Interviewer: The target is methionine--tRNA ligase: MNFGDKMDINVKLEDFQKIDMRVGKIKEVKDIEGSKNLYHLIIDLGDKEYNSVAGIANAYKKEELIGKKVIVITNLEPRKIRGILSNCMILAAVDNDKISLLTIDKDLNVGSKIF

The starting nanobody, numbered sequentially, is: QVQLQESGGGLVQAGGSLRLSCAASGSIFSLSSVGWYRQAPGKEREFVAGITAVRSTNYADSVKGRFTISRDNAKNTVYLQMNSLKPEDTAVYYCAVDLFPLPGRTDWTEEDFDYWGQGTQVTVSS

The two are predicted to dock like this:
Amino acid sequence: MNFGDKMDINVKLEDFQKIDMRVGKIKEVKDIEGSKNLYHLIIDLGDKEYNSVAGIANAYKKEELIGKKVIVITNLEPRKIRGILSNCMILAAVDNDKISLLTIDKDLNVGSKIF
Amino acid sequence: QVQLQESGGGLVQAGGSLRLSCAASGSIFSLSSVGWYRQAPGKEREFVAGITAVRSTNYADSVKGRFTISRDNAKNTVYLQMNSLKPEDTAVYYCAVDLFPLPGRTDWTEEDFDYWGQGTQVTVSS
Repeated sequence: MNFGDKMDINVKLEDFQKIDMRVGKIKEVKDIEGSKNLYHLIIDLGDKEYNSVAGIANAYKKEELIGKKVIVITNLEPRKIRGILSNCMILAAVDNDKISLLTIDKDLNVGSKIF
Repeated sequence: QVQLQESGGGLVQAGGSLRLSCAASGSIFSLSSVGWYRQAPGKEREFVAGITAVRSTNYADSVKGRFTISRDNAKNTVYLQMNSLKPEDTAVYYCAVDLFPLPGRTDWTEEDFDYWGQGTQVTVSS
């Protein structure tokens, strides 16, 4: 089973706590010129809308993404990707060529914190 | 902060095989995506193959079925097995790493890669 090798290090709990993860809601999904794999996502986190770029176009149609609640990291250094300033990262599980977005099992408000 | 070193190039007759290696130092290579590019004299550098941390792959149409990309994260190394080589495969082959890949991305451009190796020459004689 080769779903990415397990790392042979331990992370301190205080280092994990530096990562700010929240429930977000996808508000808009845009194509990115020149890419068949990437979407530009506008994600509502309660305080404002954030930009994210993710390679999920082969797995998700735009219609099924709008309104979907997802898990995002909000405090990575922003990156400029294909002309878009990406300031949050959507979380997904990957199994070979399959990708599945992380979501909440029972509904909670946008902006809810992940531990 | 990652250094990449290609090896395994050389001279081979058409129809032959070579295996290129891309060895990485430093950094958390096991979480990265790695691509192979090539550049023939007088031509622009072109994508050959790429592999994600979860071993999803993508290949240029010109090499599909002949080349296989793989990775050994214990050795911080990515391989390109090149079979059924043709004279048009003659080029300098570069590996490149995307240290902080986007979720699900397999649609790379050169700008997506943070570090590049110095290249290894592959020459296919007819």

All structures and outcomes here are computed predictions, not measurements.

What would you expect from a first trial with binder mutations D98Y, G104T and R105F?

Designer: Expect weaker binding, probably. In CDR3, Y98 rests against target R79, and F105 trades target L38 for I99. However, position 104 loses its backbone hydrogen bond to target N37, as does binder P103 to target G55. That may outweigh the new packing. The start remains the running best.

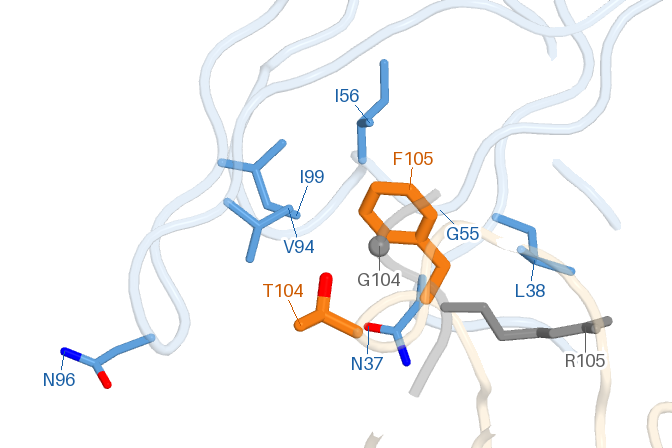
R105F and G104T near target N37, L38, G55 and I99, with old side chains gray, new ones orange and target residues blue. Throughout, dashed lines are the polar contacts of just the one model drawn; only those that persist from model to model count as bonds in the text.

Interviewer: Is R55Y with L102F and T109I an upgrade?

Designer: No, a predicted downgrade. It removes the salt bridge from R55 in CDR2 to target D5 and enlarges the leucine lying against target V53 and I81. No reliable pose emerges, so the new contacts are unknown.

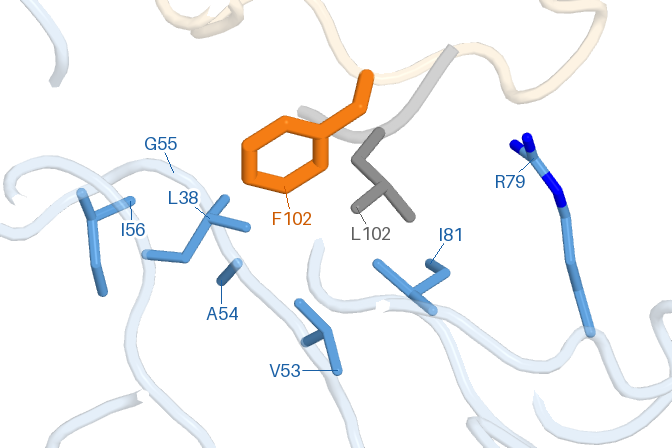
L102F near target V53, R79 and I81.

Interviewer: Estimate whether A53Y with T57V and D98N improves, impairs or maintains binding.

Designer: Likely impairs, by the prediction. Binder A53 only grazes target G4, D98 grazes target R79, and T57 has no consistent partner. The variant cannot be placed confidently, and those faint contacts don't explain the loss.

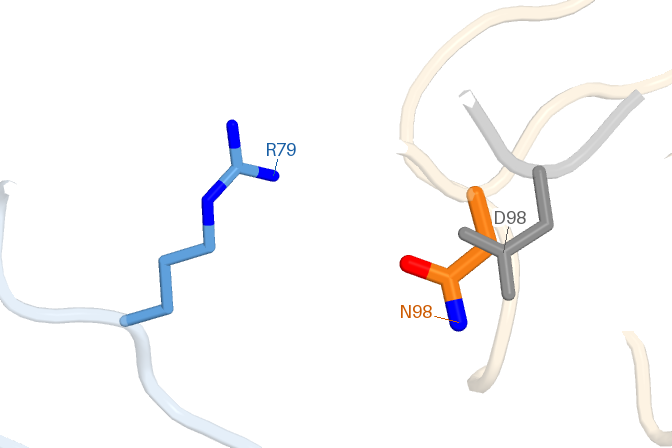
D98N beside target R79.

Interviewer: Classify the effect of L102E on affinity: enhancing, neutral or detrimental?

Designer: Enhancing, as modelled. Glutamate keeps leucine's packing against target V53 and I81 and adds a salt bridge to target R79. Binder D98 also pairs with that arginine, though binder S56 loses its hydrogen bond to target N96. This spot seems to suit a carbon stem with a negative tip. L102E is carried forward.

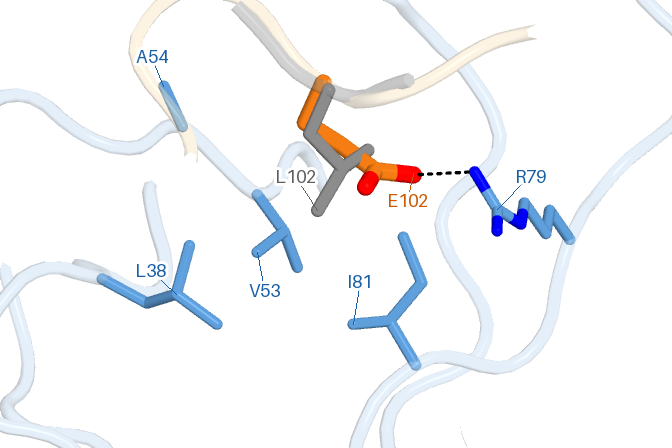
L102E among target V53, R79 and I81.

Interviewer: How does R105Q compare with the running best?

Designer: It probably underperforms, according to the prediction. Glutamine keeps the contact with target L38 and removes a positive charge near target R79 and R82. That sounds helpful, so the contacts don't explain this result. The arginine stays.

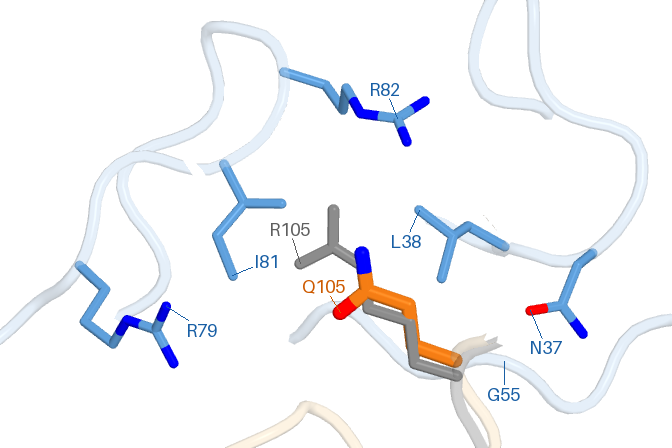
R105Q near target L38, R79 and R82.

Interviewer: Should S56T be avoided?

Designer: Not necessarily; it's predicted to be neutral. This CDR2 serine now hydrogen-bonds to target D97, whereas threonine finds no lasting contact, suggesting that the bond contributes little. The running best is unchanged.

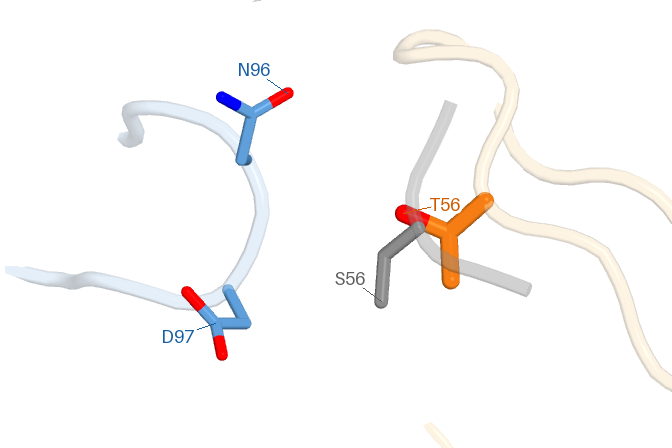
S56T beside target N96 and D97.

Interviewer: What would you expect from V54S, R105T and D107Y together?

Designer: Expect much weaker binding. Binder D107 hydrogen-bonds to target S35 and the K36 backbone and forms a salt bridge with target R82, a role a bulky, neutral tyrosine could hardly fill. Packing by binder V54 and R105 may also suffer. With no dependable pose, the blame can't be divided.

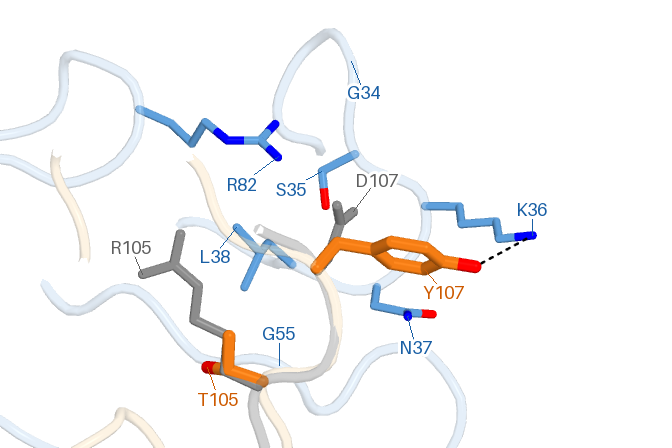
D107Y and R105T near target S35, K36, L38 and R82.

Interviewer: Is E102Q an upgrade?

Designer: No, a large predicted downgrade, with no trustworthy pose. Glutamine has nearly glutamate's shape but cannot form the salt bridge to target R79. Presumably a polar group beside the hydrophobic target V53 and I81 pays its way only when it brings that charge.

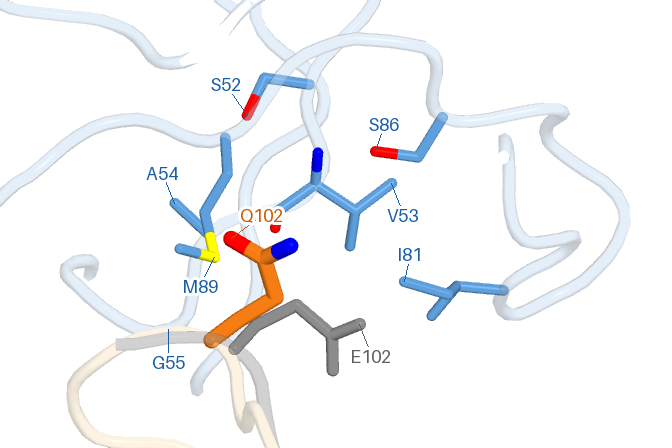
E102Q near target V53, I81 and M89.

Interviewer: Does G104T with T106S and D112Y improve, impair or maintain binding?

Designer: It is predicted to impair it severely. In the running best, binder G104 and T106 hydrogen-bond to target N37, and binder D112 pairs with target R82. Tyrosine removes that charge, and threonine may restrict the loop at 104, but the variant's placement is uncertain.

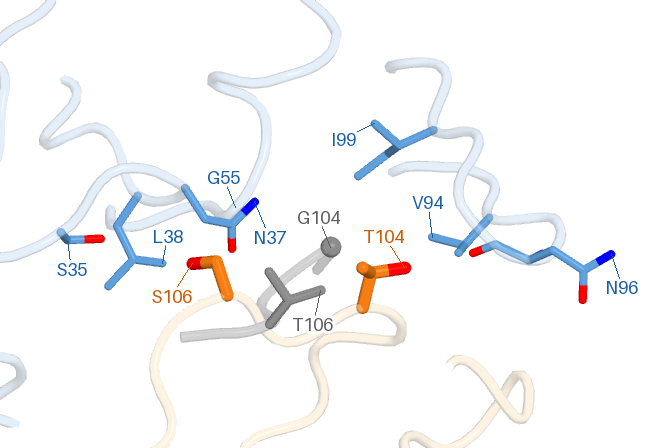
G104T and T106S, laid onto the earlier design's pose, near target S35, N37 and L38.

Interviewer: How would you classify S56T, F100R and T109I together?

Designer: Enhancing, in the prediction. R100 keeps the backbone hydrogen bond to target R79 and, despite their like charges, lies against it. It also reaches target L76, M89 and the E77 backbone. I109 packs against target R82, which threonine only brushed, while T56 just skims target N96. Binder D107 loses its bonds to target R82. The added packing may explain the gain, but no mutation is isolated. All three are carried forward.

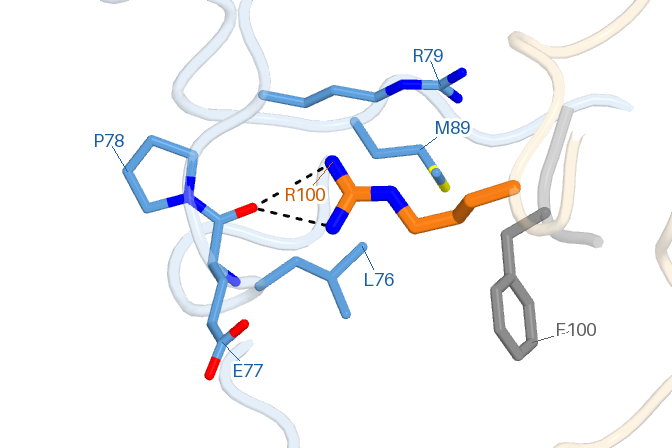
F100R among target L76, E77, R79 and M89.

Interviewer: Evaluate G104K against the running best.

Designer: It is expected to underperform badly. Lysine retains the backbone bond to target N37 and reaches target N58, but the pose shifts, and binder R100 loses target L76 and E77. The original arrangement may have no room for a long side chain here.

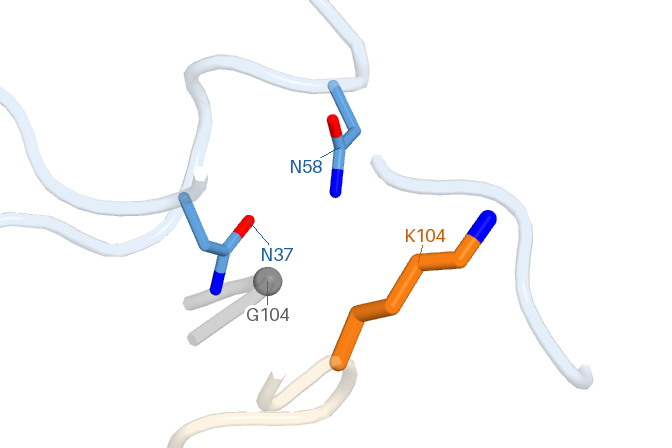
G104K near target N37 and N58, with the old binder laid onto the new pose.

Interviewer: Should P101V with G104D and R105S be avoided?

Designer: Yes, predicted binding drops sharply, and no pose is convincing. Binder P101 only brushes target R79, but it and G104 may shape the turn that meets target N37. Serine also offers target L38 less surface than arginine does.

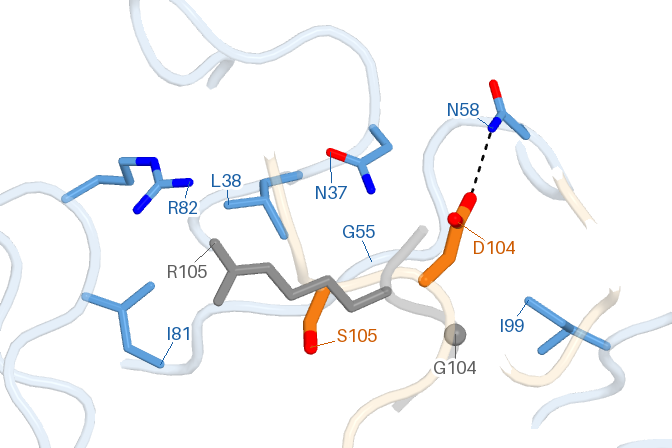
G104D and R105S near target N37, L38 and R82.

Interviewer: What would you expect from V54F, R55L and G104A?

Designer: Expect far weaker binding. F54 settles against target V94 and A104 keeps the bond to target N37, but the binder shifts. Target D5 loses both its salt bridge with binder R55 and its hydrogen bond with framework N73. Either that loss or the added methyl at 104 could be responsible.

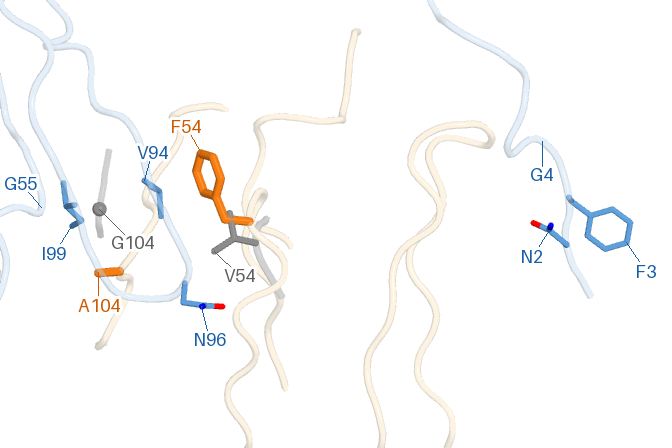
V54F and G104A near target N2, G55, V94 and I99.

Interviewer: Is R105Q an upgrade on the current running best?

Designer: Yes, a predicted upgrade, and it is kept. Glutamine again touches target L38 without a positive charge near target R79 and R82. Binder D107 gains contacts with target N37 and R82, although binder D114 loses a salt bridge to target R79. The same mutation lost before S56T, F100R and T109I arrived, so context matters. Perhaps shedding a positive charge helps once binder R100 has added another nearby.

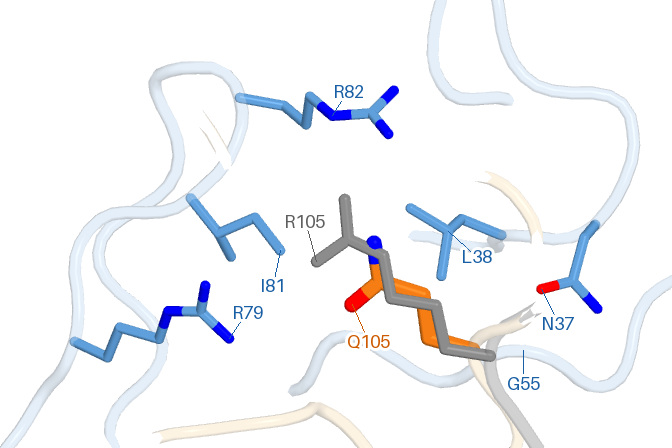
R105Q among target N37, L38, R79 and R82.

Interviewer: Estimate the effect of T56F, R100Y and G104E together.

Designer: They likely impair binding greatly, as computed. Phenylalanine lacks the hydroxyl of T56, which now hydrogen-bonds to the backbone of target N96. Tyrosine replaces the arginine lying along target R79, and glutamate may crowd the turn by target N37. The new geometry is too uncertain to say which matters.

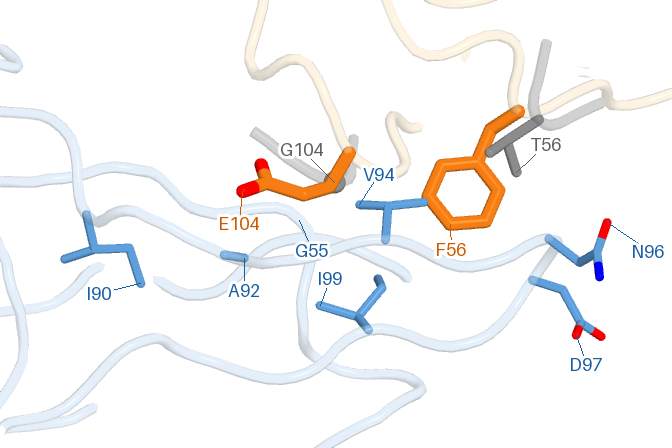
G104E and T56F near target G55, V94, N96 and I99.

Interviewer: Is P103G with Q105E and D107N enhancing, neutral or detrimental?

Designer: Strongly detrimental in the prediction, with no reliable placement. Binder P103 sits against target M89 and I90, its backbone bonded to target G55. Glycine gives up that ring and may loosen the loop. The other mutations add a charge beside target L38 and remove one by target S35 and K36, so any could contribute.

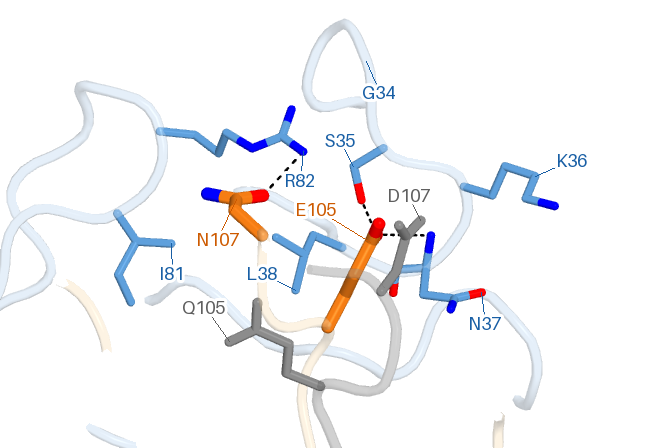
Q105E and D107N near target S35, K36, L38 and R82.

Interviewer: How does W108D compare with the running best?

Designer: It is predicted to fall far short. Tryptophan only grazes target R82, and the variant has no credible pose, so contacts don't explain it. The ring may support CDR3's own fold.

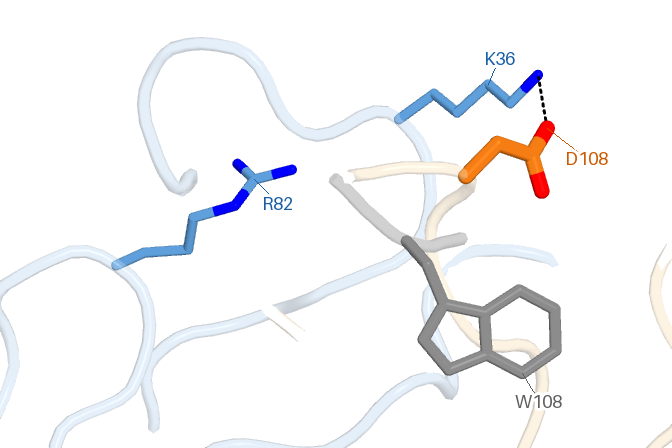
W108D beside target K36 and R82.

Interviewer: Which design is best overall?

Designer: The one carrying S56T, F100R, L102E, R105Q and T109I: QVQLQESGGGLVQAGGSLRLSCAASGSIFSLSSVGWYRQAPGKEREFVAGITAVRTTNYADSVKGRFTISRDNAKNTVYLQMNSLKPEDTAVYYCAVDLRPEPGQTDWIEEDFDYWGQGTQVTVSS

It is predicted to be far better than the start, with moderate confidence in its interface.

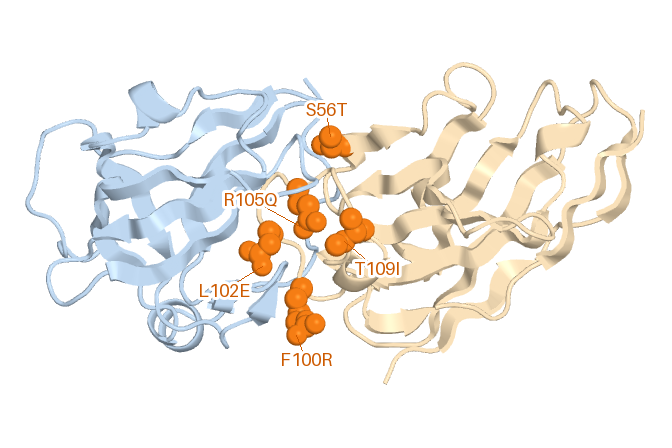
The whole final complex, with the target pale blue, the binder pale orange and side chains that differ from the start as orange spheres.

Interviewer: What does this target want from a binder?

Designer: The predictions favor a CDR3 that meets target R79 and R82 with both acids and packing. The clearest case is glutamate at binder 102, supported by salt bridges from D98 and D112. Binder P103 covers target M89 and I90, while binder G104, T106 and D107 hydrogen-bond to the target loop from S35 to N37. Arginine at 100 and isoleucine at 109 are favored as part of a group with T56, and glutamine at 105 only in that background. Outside CDR3, the favored design keeps valine at 54 against target V94, with binder R55 and N73 holding target D5.

The predictions argue against making binder E102 an amide or W108 an aspartate. They also favor leaving G104 alone: every trial replacing it fares worse, though only lysine is tried on its own.